Mutating a nanobody against the exodeoxyribonuclease 7 small subunit

The target is the exodeoxyribonuclease 7 small subunit from Chloroflexota.

Target sequence: MNDNSKMNLESLSFEQAMQELEQIVTQLENGEQTLQETLAYYQRGQTLVQYCLRLLEQAELTIRTVNDEKP

Starting nanobody, numbered sequentially along the chain: QVQLVESGGGLVQAGGSLRLSCVVSGSTQRPIAIGWYRQAPGKQRELVAAIVIKIFIDYVDSVKGRFTISKDNAKKTVYLQMNSLKPEDTADYFCNLLFKKKKLTSVWGQGTQVTVSS

Predicted starting complex, target first:
Amino acid sequence: MNDNSKMNLESLSFEQAMQELEQIVTQLENGEQTLQETLAYYQRGQTLVQYCLRLLEQAELTIRTVNDEKP
Amino acid sequence: QVQLVESGGGLVQAGGSLRLSCVVSGSTQRPIAIGWYRQAPGKQRELVAAIVIKIFIDYVDSVKGRFTISKDNAKKTVYLQMNSLKPEDTADYFCNLLFKKKKLTSVWGQGTQVTVSS
Repeated sequence: MNDNSKMNLESLSFEQAMQELEQIVTQLENGEQTLQETLAYYQRGQTLVQYCLRLLEQAELTIRTVNDEKP
Repeated sequence: QVQLVESGGGLVQAGGSLRLSCVVSGSTQRPIAIGWYRQAPGKQRELVAAIVIKIFIDYVDSVKGRFTISKDNAKKTVYLQMNSLKPEDTADYFCNLLFKKKKLTSVWGQGTQVTVSS
């Protein structure tokens, strides 16, 4: 990914990325894809996972504050 | 309530192995990710390994090929197998569970210290 990685994933909110991940999991669980399709879904899923984890890392202080507020 | 309890840390020589365990108790609704983070003195906490949405596994580059995350759903336990340990792996290791209840919620364990001597 070049210095414009923001353009490939910037249109996705965390919620949208998670929704796409859930759809990918459903497709992989159905098991009716070819091997090539399965690998493509898995590769896309891995990219989205890394994106989501990066966003959560950026919100590290917010996550800690939410955890401190748990009953 | 959700609680995480880590165990398995200790002192080990470089090249050695350890297996960390994280036992999850309590009820979760829509679990998103569970994994391991580490924090060395004076450094920021970093992701080590995670299982995301049941099947996606991610590792930080520095541990790829040496560490393996796995889970045992019957025991509600997540493991980190650490092989070929290096002094730079020395840190407090923390288990983290990310799930959605009403909003995105994160729970941390107390941590377990891993010390790798040269």

However plausible they seem, the structures and binding effects here are computed, not measured.

Is the I32M/F56I mutant a better binder than the starting design?

Result: No, it is predicted to be poorer. The mutations put a flexible methionine in CDR1 and remove an aromatic ring from CDR2. Neither design can be placed reliably on the target, so contacts cannot explain the difference.

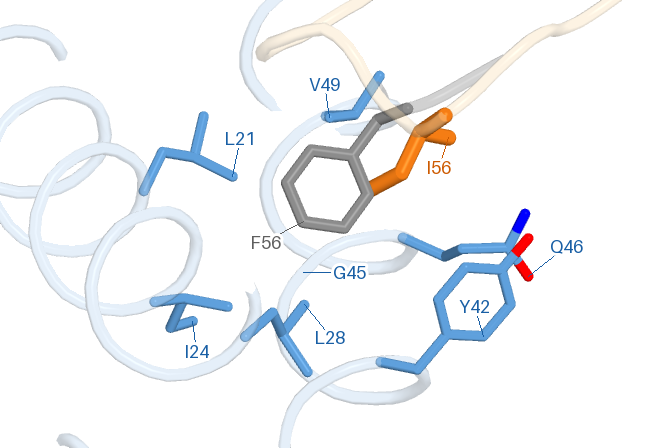
F56I near target I24, Y42 and V49, with the old side chain gray, the new one orange and target residues blue. Here and below, any dashes link polar atoms that lie close in one sampled model; the text follows the consensus of the predictions, so the two can differ.

True or false: relative to the starting design, A33I favors binding.

Result: True, and the predicted gain is large. The nanobody now takes a defined position, with its CDR1 residue I33 against target L53. The larger side chain probably supplies a hydrophobic contact beyond alanine's reach. This mutant becomes the current lead.

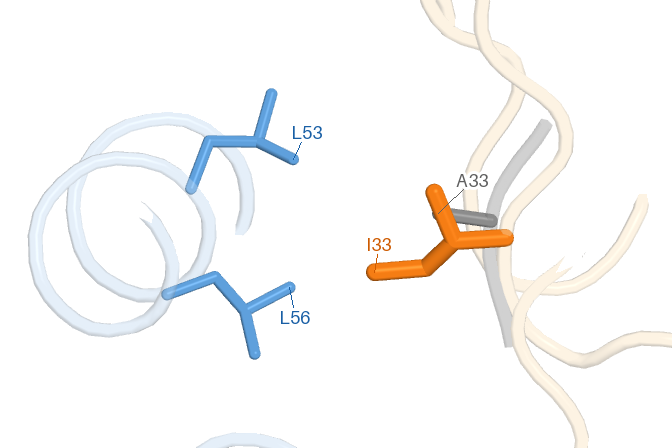
A33I with target L53 and L56.

Does the D58I mutant hold onto the target as well as the current lead?

Result: No, it is expected to hold less well. This CDR2 position trades a hydrogen bond to target Q50 for packing on V49, still touching L53. Binder L47 and A50 lose target L53, and binder F56 loses target I24, suggesting that the branched, nonpolar replacement disturbs the fit.

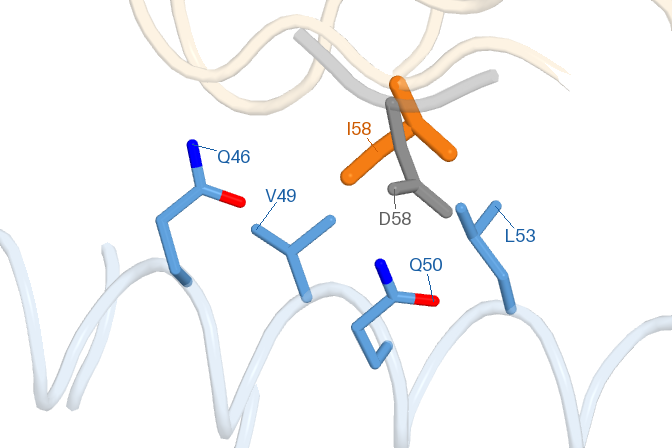
D58I with target V49, Q50 and L53.

What consequence do I53L, I55F and L98A together have for binding?

Result: Predicted binding weakens. Binder L53 keeps isoleucine's partners, and F55 reaches beyond target V25 to L28 and Y42. In CDR3, however, A98 loses leucine's contact with target L56, and the nanobody shifts. That lost packing may be responsible, though the mutations are not separated here.

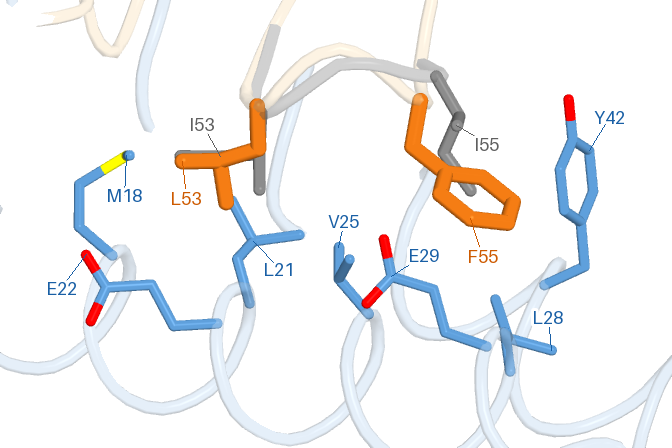
I53L and I55F with target M18, V25, L28 and Y42.

Say we put I53H into the current lead. Gain, loss, or no real change?

Result: A predicted loss. Binder I53 lies against target M18, L21, E22 and V25. Histidine gives up M18, while binder F56 loses target I24. A polar ring probably suits this largely hydrophobic patch less well.

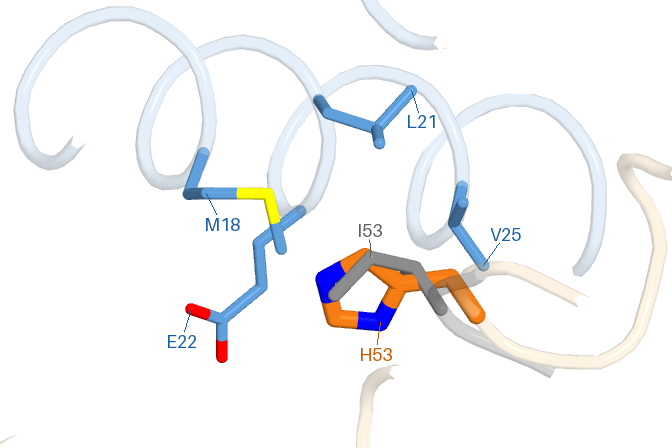
I53H with target M18, L21, E22 and V25.

Could you check whether the I32M/K54R mutant binds better than the current lead?

Result: Yes, it is predicted to be the better binder. Binder M32 adds target F14 to the existing M18 contact, and R54 forms salt bridges with target E22 and E29, where lysine reaches only E29. Binder I33 also gains target M18, although D58 loses its hydrogen bond to target Q50. Either mutation's longer reach could help, and both enter the current lead.

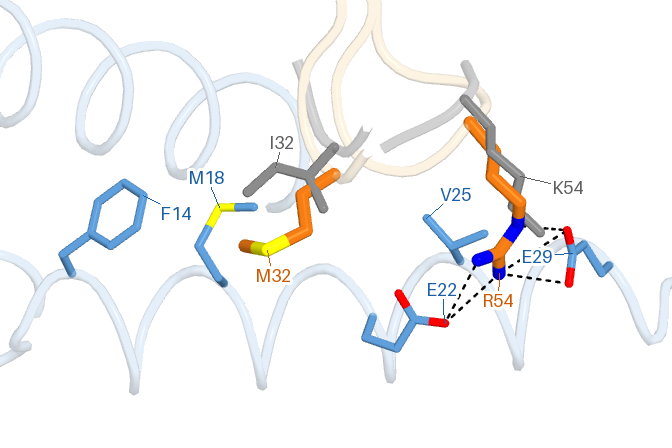
K54R and I32M with target F14, M18, E22 and E29.

True or false: adding I55V and L98P favors binding.

Result: False; they are predicted to disfavor it greatly. In the current lead, I55 rests on target V25 and L98 on target L56, but the mutant has no reliable placement. Valine shortens one hydrophobic side chain and proline may distort CDR3, so either could contribute.

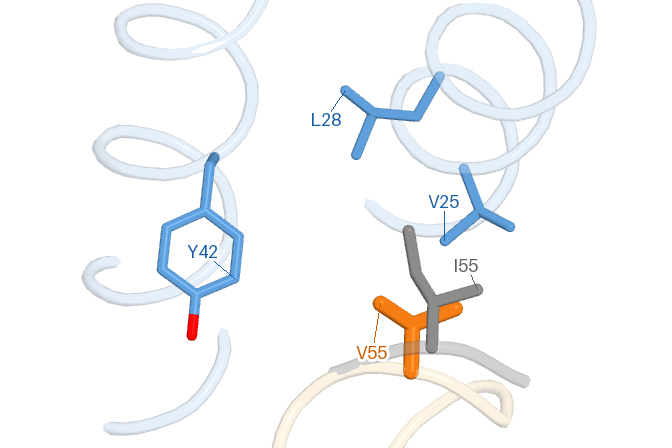
I55V with target V25, L28 and Y42.

Does the I53L/S106L mutant hold on as well as the current lead?

Result: Yes, about as well in the prediction. Binder position 53 keeps its partners, and L106 only grazes target L56 and E60, where serine makes no lasting contact. New packing by binder L98 and W108 may offset the loss of V52's contact with target M18 and R54's salt bridge to target E22. Neither mutation is kept.

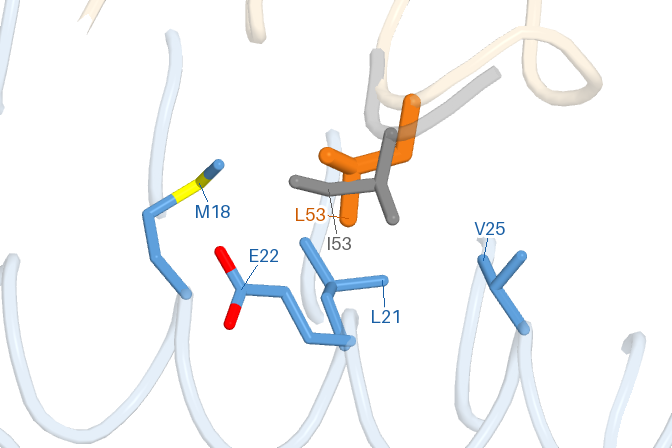
I53L with target M18, L21, E22 and V25.

What does I53L alone do to binding?

Result: Predicted binding is essentially unchanged. Leucine covers target M18, L21, E22 and V25 as isoleucine does, so either aliphatic shape seems to fit, despite some rearranged contacts elsewhere. The current lead keeps I53.

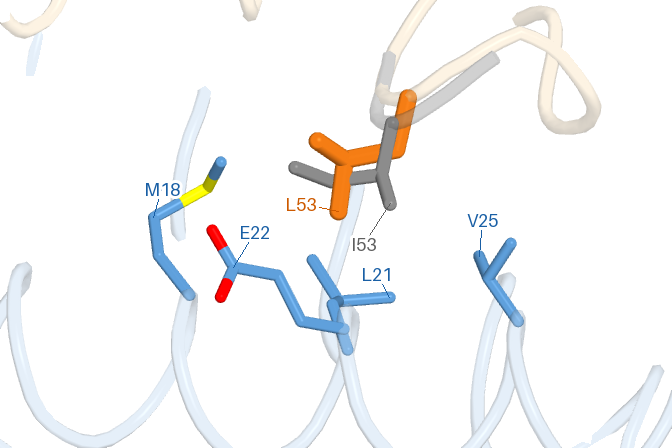
I53L beside target M18, L21, E22 and V25.

Say we introduce I57V and D58S. Gain, loss, or no real change?

Result: No real change is predicted. The binder's I57 backbone and D58 both hydrogen-bond to target Q46. Their replacements only brush the target, valine at Q46 and serine at V49 and L53, so those bonds appear dispensable. The current lead stands.

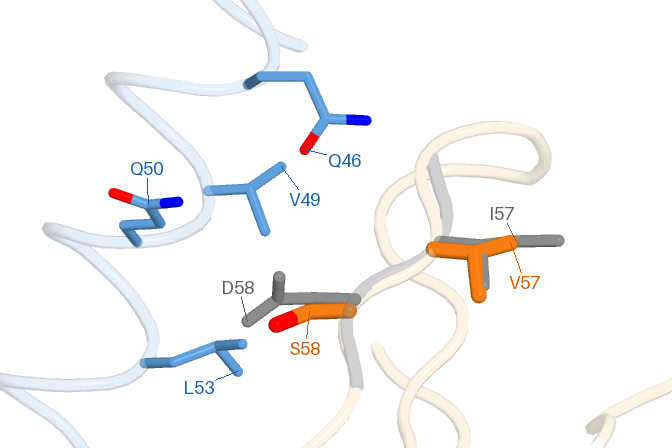
D58S and I57V with target Q46, V49, Q50 and L53.

Is the R54G mutant a better binder than the current lead?

Result: No, it is predicted to be poorer. The salt bridges to target E22 and E29 vanish and the nanobody shifts. Binder I53 loses target E22, and F56 loses target I24 and V25. Besides removing charge, glycine may loosen the loop that positions these neighbors.

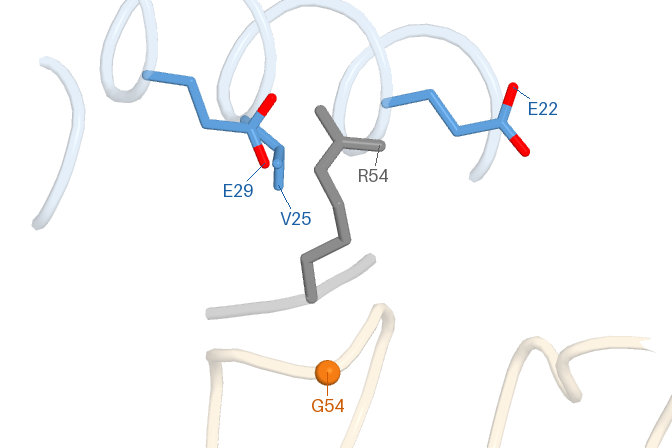
R54G with target E22, V25 and E29.

True or false: I53L with R54N favors binding.

Result: False; predicted binding stays about the same, and neither is kept. Asparagine also gives up the salt bridges, yet CDR2 retains its packing, while binder Q44, L47 and W108 gain contacts with target L61, E57 and E60, respectively. Lost charge alone therefore probably does not explain the glycine result.

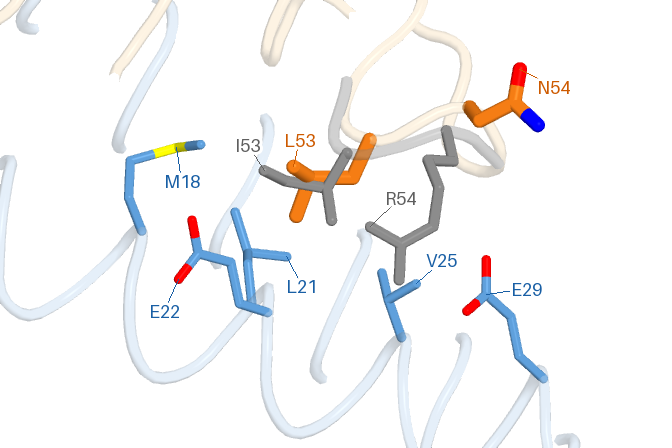
I53L and R54N with target M18, E22, V25 and E29.

Does the I55F/D58S/K103G mutant hold on as well as the current lead?

Result: Yes, and it is expected to hold even better. Binder F55 extends from target V25 to L28 and Y42, and S58 hydrogen-bonds to target Q50 as the bonds to Q46 disappear. Binder position 103 makes no lasting contact either way, while L98 gains target F14. The ring's broader packing is a plausible cause, though not an isolated one. All three mutations join the current lead.

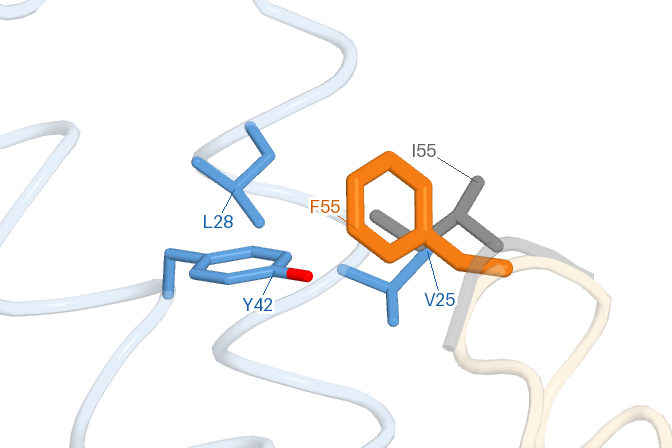
I55F with target V25, L28 and Y42.

What consequence do F55Y, S58N and L104N have for binding?

Result: Essentially none is predicted, and the current lead stays. Tyrosine covers the same patch as phenylalanine, suggesting its hydroxyl is tolerated. Binder N58 swaps the hydrogen bond to target Q50 for packing on L53, and binder N104 loses leucine's contact with target F14.

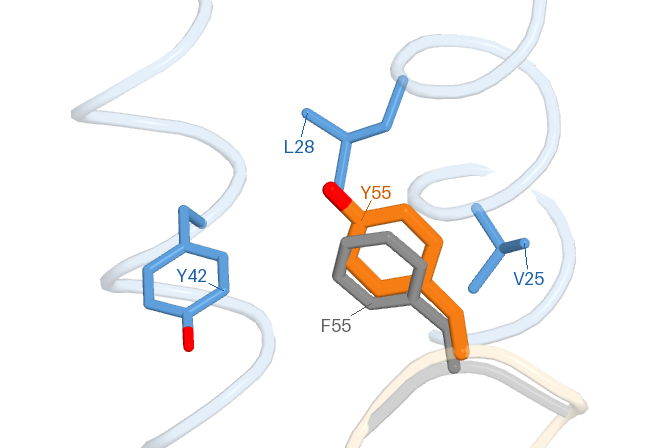
F55Y with target V25, L28 and Y42.

Say we build in F55W, S58Q and L98G. Gain, loss, or no real change?

Result: A large predicted loss. Tryptophan keeps phenylalanine's partners, and binder Q58 lies on target V49 and L53 instead of bonding to Q50. Glycine abandons target F14 and L56, and the nanobody shifts. Losing binder L98 is a likely cause, although the bulkier replacements may contribute.

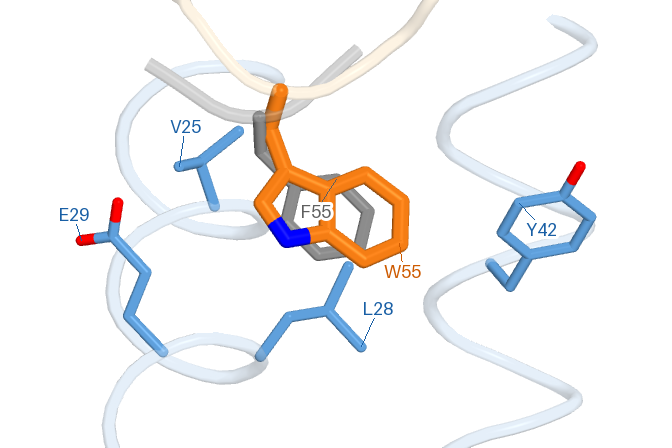
F55W with target V25, L28, E29 and Y42.

Would the R54M/L98M mutant be a better binder than the current lead?

Result: No, it is predicted to be poorer. Binder M54 loses arginine's salt bridges and its packing on target V25, while M98 keeps target L56 but loses F14. Since the R54N-containing mutant copes without those bridges, reduced packing may matter more.

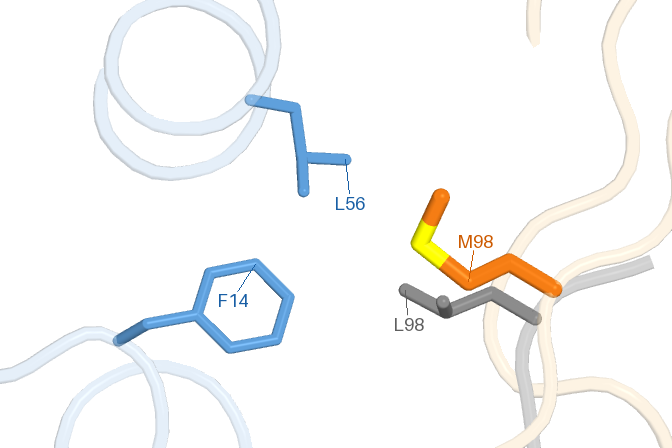
L98M with target F14 and L56.

The best design overall carries I32M, A33I, K54R, I55F, D58S and K103G. It is predicted to bind far better than the start, with moderate confidence in the modelled interface.

Final sequence: QVQLVESGGGLVQAGGSLRLSCVVSGSTQRPMIIGWYRQAPGKQRELVAAIVIRFFISYVDSVKGRFTISKDNAKKTVYLQMNSLKPEDTADYFCNLLFKKKGLTSVWGQGTQVTVSS

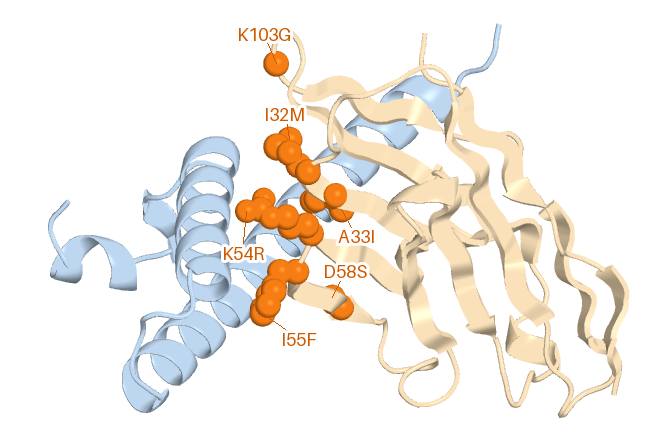
The final complex, with the target pale blue, the binder pale orange and side chains that differ from the start as orange spheres.

The predictions favor hydrophobic coverage of this target's helices. In CDR1, isoleucine at 33 gives the clearest gain, ending up alongside M32 on target M18. In CDR2, they favor isoleucine or leucine at 53 for the patch around target L21, and apparently phenylalanine or tyrosine at 55 for target V25, L28 and Y42. Binder F56 spreads its ring across the surface around target I24, Y42 and V49. In CDR3, leucine at 98 covers target F14 and L56.

Polar positions seem more forgiving. Arginine at binder 54 complements target E22 and E29, though asparagine is tolerated, and aspartate, serine or asparagine can serve at binder 58. The predictions argue against a binder with histidine at 53, glycine at 54 or isoleucine at 58. They also suggest keeping its F56 and L98, since every mutant replacing either fares worse, although always alongside other mutations.